# Side-chain requirements for a nanobody against a DUF2171 domain

The site on this bacterial DUF2171 domain-containing protein poses a problem of mixed chemistry. A loop of acidic residues, histidine and glycines lies near hydrophobic side chains on a helix and a strand, so a binder must bury nonpolar surface while satisfying polar groups. All structures here, and all judgements of whether binding rose, fell or held, were computed rather than measured.

Target sequence: MATKNFHTVSDEHGGVNVGTKFKMIKDHKEVQGILSEGVEVILDSIVHFPTRYCLKDDIGRIWTVPIHSVIPIPE

Starting nanobody: EVQLVESGGGVVQPGGSLRLSCVASRITVSRVNMAWYRQTPGNQRDWLATIEIGGGTDYADSVKGRFTVSRDNAKNTVYLQMNSLRPEDTALYYCRDLYYDYWGQGTLVTVSS

This is the structural model for those sequences.
Amino acid sequence: MATKNFHTVSDEHGGVNVGTKFKMIKDHKEVQGILSEGVEVILDSIVHFPTRYCLKDDIGRIWTVPIHSVIPIPE
Amino acid sequence: EVQLVESGGGVVQPGGSLRLSCVASRITVSRVNMAWYRQTPGNQRDWLATIEIGGGTDYADSVKGRFTVSRDNAKNTVYLQMNSLRPEDTALYYCRDLYYDYWGQGTLVTVSS
């Protein structure tokens, strides 16, 4: 049962933890700029009401995105 | 592999209601975040609603207050309850898992006089 044991890290966060890599599946715009579709980012923290991911890009910027804007990258 | 099968679409008059179902296989709906989208001809798929593992929900402004996403873990099924339907809600409706990125094949909703 490789898929169950290797793909689920935490039930509370959809099988993701801080440090999980994500790929953007749509452009996300903030005052600081645009985080483009296809860019790889890393989960830094989770905020709520509603649930959103705080993602860190390769230069250390933090983006706050809806959970439907990203898909985890398999390890 | 993962399969998502939507059902419950149909023809309804404005102001009516429909409940869509998304039955999943090879994933457990309570262990991944799930979402509903819709698509009109010539347009991209628009996000409508998300239900997260813990049961929290979020909605696009265009459907907030009219649509409700829910889950029945025993049936491995996600629902979209659609109330106060309008002609502009006419679309092909999809469910999507937000972990493995599978889509269903869609169910058609037509709202017309």

Numbering is sequential along each chain, not by an antibody scheme. A script chose the changes, all in the binder, and each round built on the best design so far.

## Round 1

N33L+R96V+Y100F was predicted to destabilize the complex greatly, and no reliable pose emerged. In the binder, Asn33 of CDR1 had hydrogen-bonded to target Tyr53 and rested against target Ile67. In CDR3, Arg96 had grazed target Ile25 and Tyr100 had lacked a steady partner. Leucine cannot form the side-chain bond at 33, but any of these losses of polarity could have mattered.

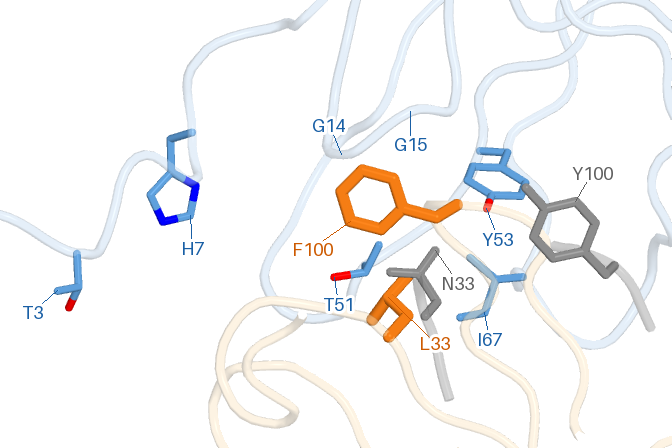
N33L and Y100F near target Gly14, Tyr53 and Ile67, with old side chains gray, new ones orange and target residues blue. In every panel, a dashed line is a polar contact in that particular model; the text counts only contacts that most of the models share.

## Round 2

In the modelled complex, D58M+D97V bound far less favorably than the starting design. The binder's Asp58 (CDR2) had lain against target Pro50, while Asp97 (CDR3) had just reached target Ile71. Hydrophobic replacements might seem to suit such neighbors, yet the variant found no dependable placement, and those contacts do not explain why.

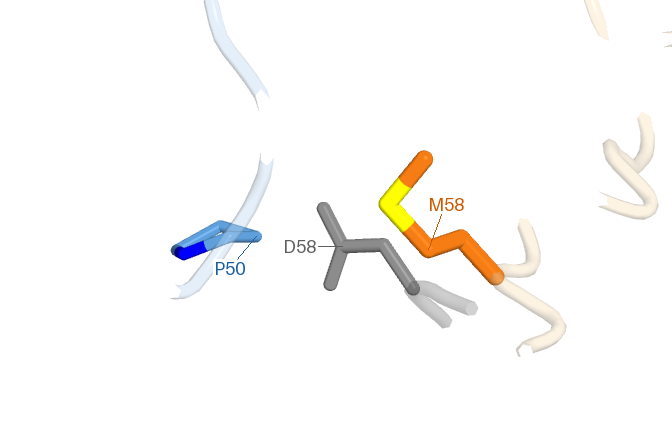
D58M beside target Pro50.

## Round 3

Taken together, N33H+Y99Q appeared to favor binding in the predictions, and became the best design so far. The binder's His33 kept the bond to target Tyr53 and the contact with target Ile67, as suits a ring that can both pack and hydrogen-bond. In CDR3, Tyr99 had covered target Gly14, Gly15 and Pro72, whereas glutamine only brushed target Gly14, Ile71 and Pro72. Binder Ile53 also stopped packing against target Gly14. These lighter contacts offer no obvious reason for the gain.

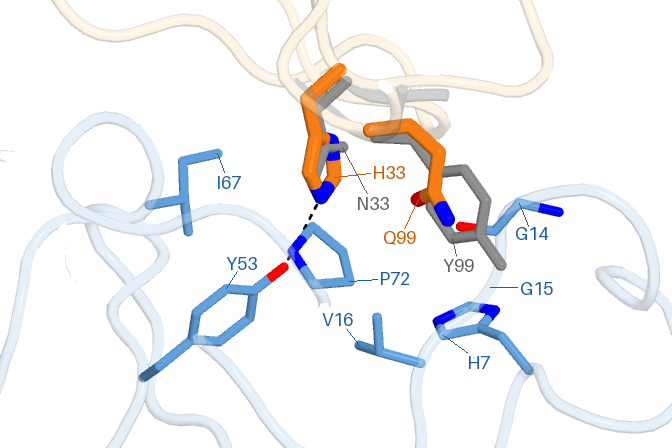
Y99Q and N33H with target Gly14, Tyr53, Ile67 and Pro72.

## Round 4

The R31K+Q99L variant was predicted to engage the target about as strongly as the best design so far, and was not retained. Lysine at CDR1 position 31, like arginine, only skimmed target Gly14. The binder's Leu99 settled against that glycine, and Leu98 moved from target Ile71 to Ile67, but His33 lost its bond to target Tyr53. Gains and losses may have cancelled.

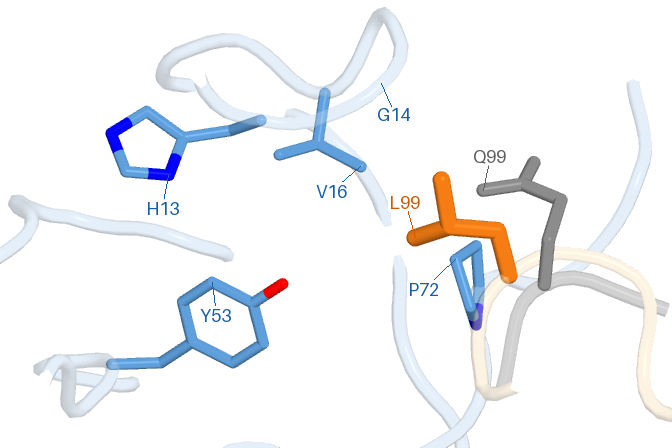
Q99L near target His13, Gly14 and Pro72.

## Round 5

E52Y+R96V was likely a far poorer binder than the best design so far, with no credible computed pose. The binder's Glu52 (CDR2) had hydrogen-bonded to target Thr51 and packed against it and Ile67. A rigid tyrosine may not fit there, although the loss of binder Arg96, near target Ile25, could equally have been responsible.

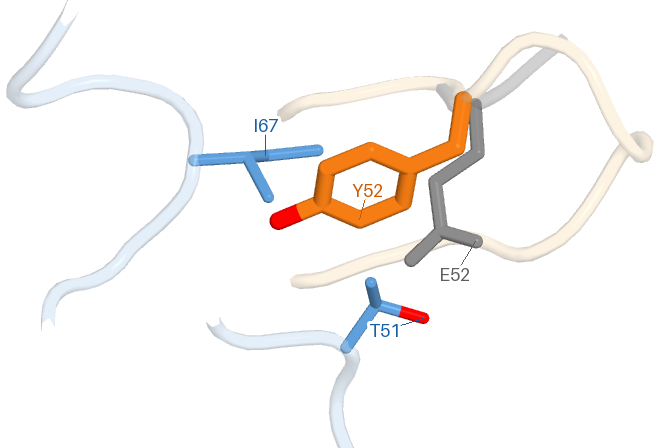
E52Y, laid onto the earlier design's pose, beside target Thr51 and Ile67.

## Round 6

D58M+D97V+D101G was computed to destabilize the complex severely, leaving its geometry uncertain. Besides the acids near target Pro50 and Ile71 replaced in round 2, it removed the CDR3 side chain of binder Asp101, which had rested on target Ile71. The first two changes had already fared badly together, so little can be inferred about the glycine.

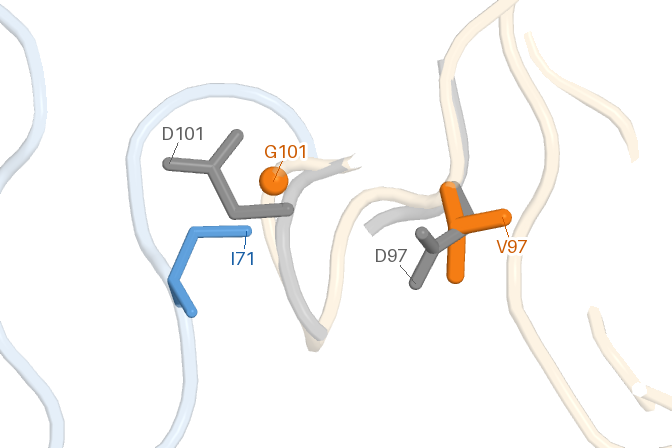
D101G and D97V, laid onto the earlier design's pose, with target Ile71.

## Round 7

As modelled, I53D+L98R+Y100T bound much less favorably than the best design so far and could not be placed reliably. The binder's Leu98 (CDR3) had nestled against target His68 and Ile71, where arginine would bring charge to a largely nonpolar patch. Binder Ile53 (CDR2) had grazed target Asp11 and Gly14, so aspartate risked repulsion. Binder Tyr100 had no steady contact to lose.

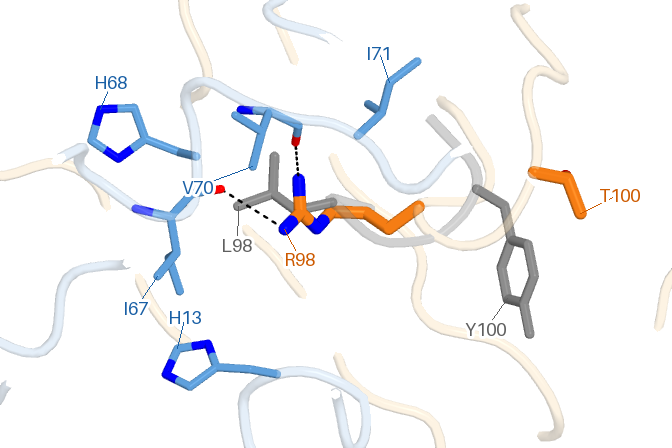
L98R and Y100T near target Ile67, His68 and Ile71.

## Round 8

As a pair, H33L+E52Y appeared strongly to disfavor binding, and the computed pose was unreliable. The binder gave up the His33 side chain bonded to target Tyr53 and the Glu52 side chain bonded to target Thr51. Both had also touched target Ile67, and more hydrophobic residues apparently could not compensate.

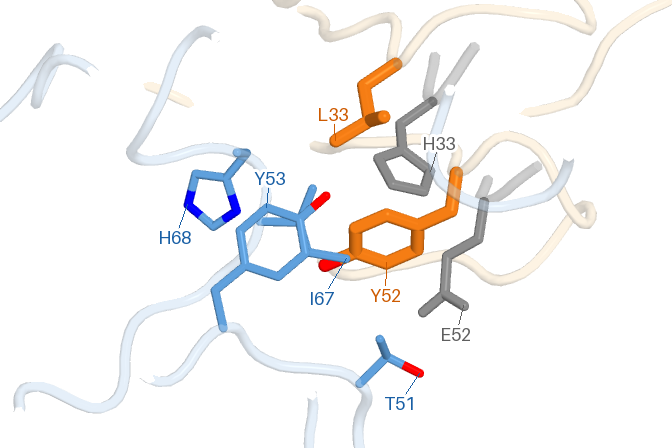
E52Y and H33L with target Thr51, Tyr53 and Ile67.

## Round 9

The R31K+Q99L+D101N variant was predicted to engage the target more strongly than the best design so far, and replaced it. It differed from round 4 only by D101N, which thus tipped the balance. The binder's Lys31 and Leu99 behaved as in that round, and His33 again lost its bond to target Tyr53.

Binder Asn101 lay against target Ile71 as aspartate had, but a neutral amide is probably cheaper to bury there. Removing the charge may also have freed binder Arg96, which now bonded to the backbone of target His68. Binder Glu52 left target Ile67 and gained a bond to the backbone of target Thr51.

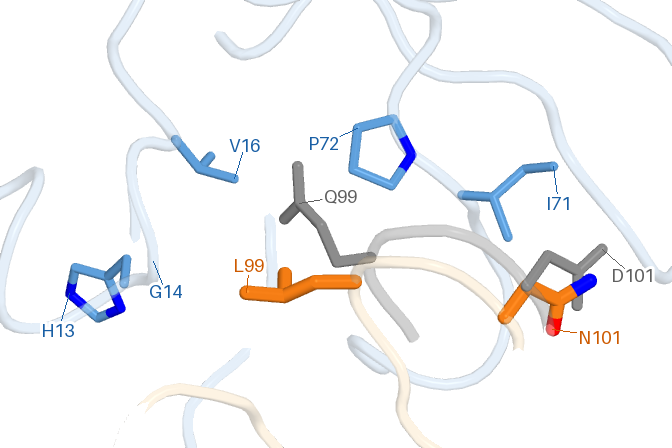
Q99L and D101N with target Gly14, Ile71 and Pro72.

## Round 10

V32I+I53V+D58E was, by prediction, likely a better binder than the best design so far, and was carried forward. Where the binder's Asp58 had packed against target Pro50, the longer glutamate reached target Arg52 and formed a salt bridge. Binder Ile32 (CDR1) brushed target Gly14, where valine had made no steady contact. Binder Val53 merely grazed target Asp11 and Gly14, whereas isoleucine had pressed on target Glu12 and His13.

Elsewhere in the binder, His33 settled against target His13 and Gly14, and Arg96 added a bond to the backbone of target Val70. Glu52 lost its backbone bond, and Leu99 shifted from target Gly14 to Gly15. The salt bridge is a plausible source of the gain, though no change was tested alone.

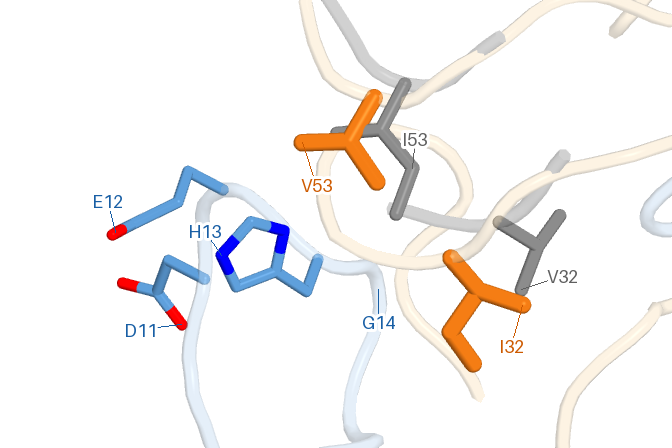
I53V and V32I along target Asp11, Glu12, His13 and Gly14.

## Round 11

H33Q+E52Y+V53N was predicted to destabilize the complex markedly, and gave no trustworthy pose. The binder's His33 had by now been bonding to the backbone of target His13 while packing against His13, Gly14 and Ile67, a role glutamine may fill poorly without a ring. Binder Glu52, the partner of target Thr51, was lost too, as was Val53 at the edge of the acidic loop.

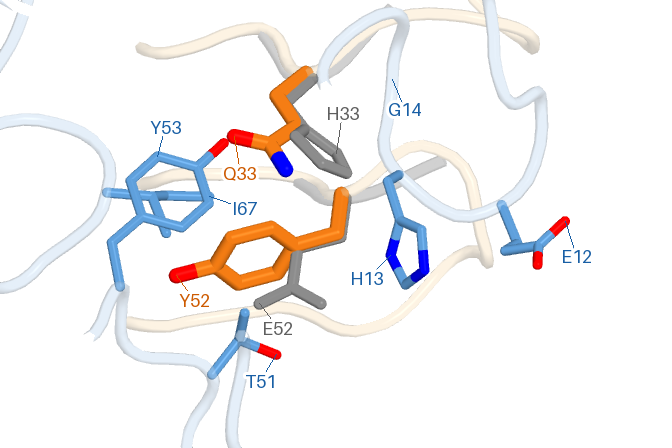
H33Q and E52Y, laid onto the earlier design's pose, near target His13, Thr51 and Ile67.

## Round 12

In the computed complex, T50A+L99F+N101S bound far less favorably than the best design so far. The binder's Phe99 extended beyond target Gly15 to Val16 and Pro72, and Ser101 still met target Ile71. However, alanine at CDR2 position 50 scarcely reached target Ile67, against which threonine had packed, and binder Arg96 lost its backbone bonds. The added aromatic surface apparently did not repay those losses.

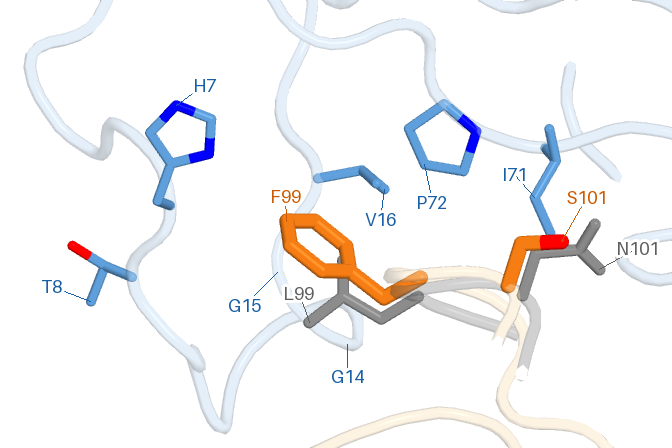
L99F and N101S with target Gly15, Val16, Ile71 and Pro72.

## Round 13

Taken jointly, L98I+L99N appeared to disfavor binding in the model. The binder's Ile98 preserved leucine's contacts with target Ile67 and His68, but Asn99 traded packing on target Gly15 for glancing contacts along that loop. The pose shifted, bringing binder Tyr100 onto target Gly14 while binder His33 stopped packing on the loop and Thr50 left target Ile67. A small polar residue at 99 may have seated the loop less well.

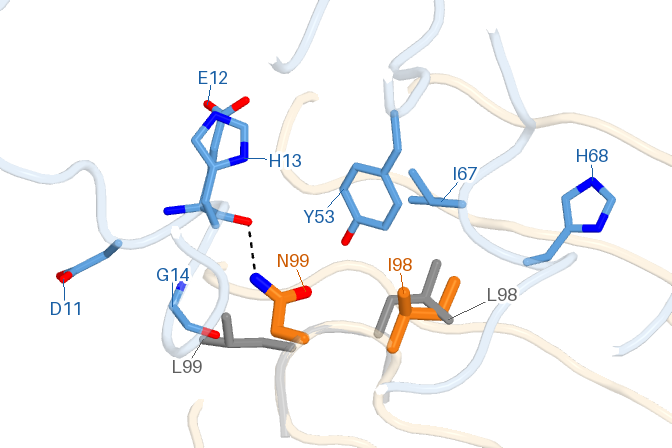
L99N and L98I near target His13, Gly14, Ile67 and His68, with the old binder laid onto the new pose.

## Round 14

The T50Q+E52D+R96G variant was predicted to engage the target far less strongly than the best design so far, with no convincing pose. Glycine removed the binder arginine that had bonded to the backbone of target His68 and Val70. Aspartate at 52 may have fallen short of target Thr51, and glutamine at 50 may have crowded target Ile67.

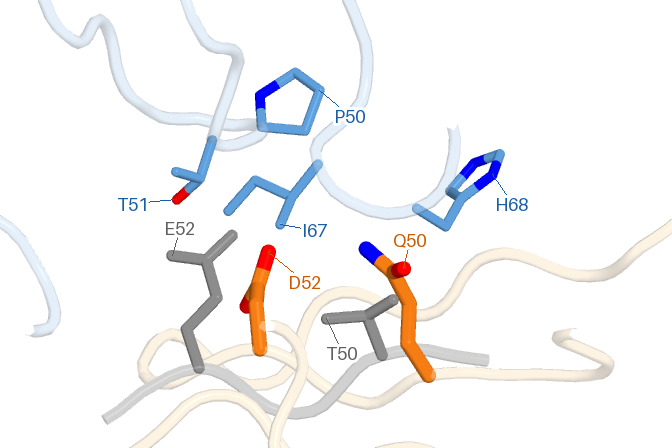
E52D and T50Q near target Thr51, Ile67 and His68.

## Round 15

T50R+L98F+N101D was likely a much poorer binder than the best design so far, and its modelled placement was uncertain. The binder's Thr50 and Leu98 had both packed against target Ile67, where larger residues may not fit. Aspartate at 101 also restored the charge beside target Ile71 whose removal had helped in round 9.

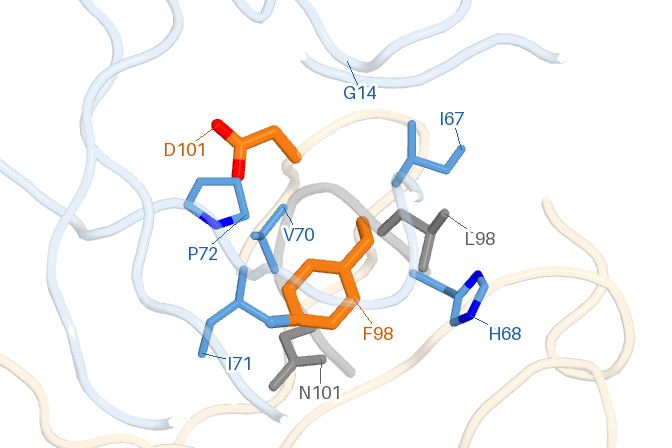
L98F and N101D with target Ile67, His68 and Ile71.

## Round 16

E52F+V53R was computed to destabilize the complex greatly, and no dependable pose was found. Arginine in place of the binder's lightly engaged Val53 might have complemented target Asp11, but phenylalanine could not reproduce the bond from binder Glu52 to target Thr51. The added bulk of either residue may also have interfered.

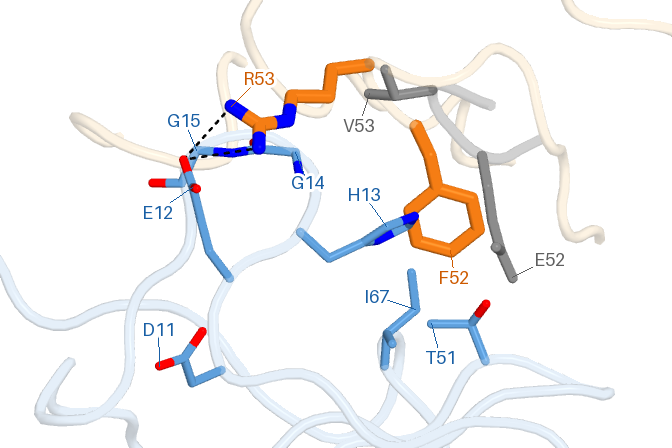
V53R and E52F near target Asp11, Glu12 and Thr51.

## Round 17

In the prediction, E52Q+V53G bound far less favorably than the best design so far. The binder's Gln52 kept the bond to target Thr51 and also touched Ile67, while Gly53 only grazed target Asp11, which binder Lys31 now met. Yet binder Thr50 left target Ile67, and Arg96 lost its backbone bonds. Preserving the Thr51 bond was therefore insufficient, perhaps because the lost charge or a more flexible CDR2 unsettled the interface.

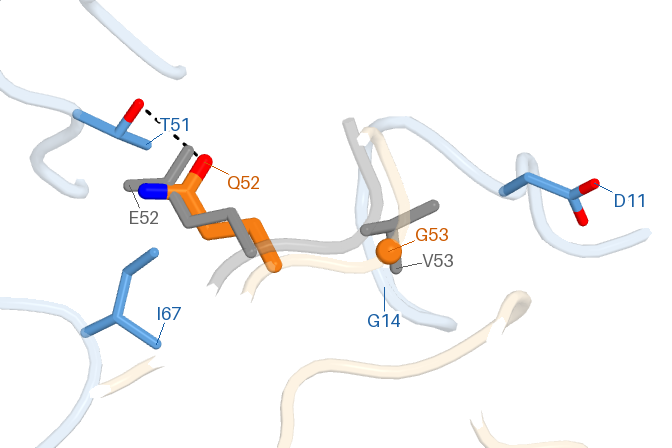
E52Q and V53G with target Asp11, Thr51 and Ile67.

## Round 18

Together, H33N+L99Y appeared to disfavor predicted binding. The binder's Asn33 retained contact with target Ile67 but lacked histidine's backbone bond and packing at target His13 and Gly14. Binder Tyr99 lay on target Val16 and Pro72 instead of Gly15. Both were the starting residues, so the result agreed with round 3, again without separating the two positions.

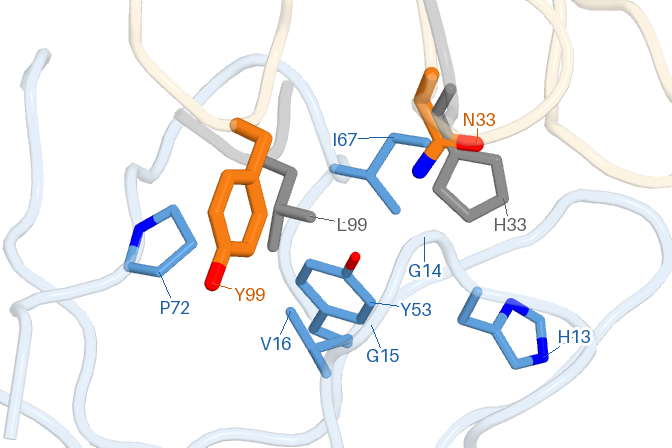
H33N and L99Y near target His13, Gly15, Val16, Ile67 and Pro72.

## What the target asks of a binder

The best design overall came from round 10 and carried R31K+V32I+N33H+I53V+D58E+Y99L+D101N. It was predicted to bind far better than the start, with moderate confidence in the modelled interface.

Final sequence: EVQLVESGGGVVQPGGSLRLSCVASRITVSKIHMAWYRQTPGNQRDWLATIEVGGGTEYADSVKGRFTVSRDNAKNTVYLQMNSLRPEDTALYYCRDLLYNYWGQGTLVTVSS

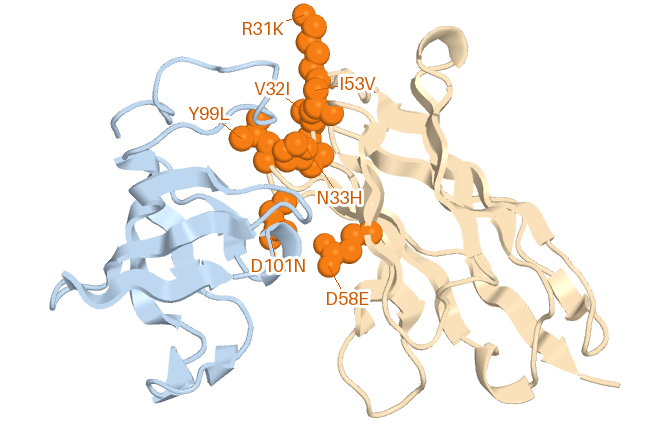
The final complex, with the target pale blue, the binder pale orange and side chains that differ from the start as orange spheres.

The predictions favor a snug cover for target Ile67 and His68, supplied by the binder's Thr50, Leu98 and framework Trp47. Around it they favor hydrogen bonds to the target backbone: from binder Arg96 to His68 and Val70, from framework Tyr37 to His68, and from His33 to His13. They also favor binder glutamates at 52 and 58, reaching target Thr51 and Arg52, a leucine at 99 against target Gly15, and a neutral amide at 101 beside target Ile71.

The predictions argue against an acid at binder position 101 and, more tentatively because changes came in groups, against replacing Glu52 or Arg96, enlarging positions 50 or 98, or exchanging polar residues at 33, 58 and 97 for hydrophobic ones.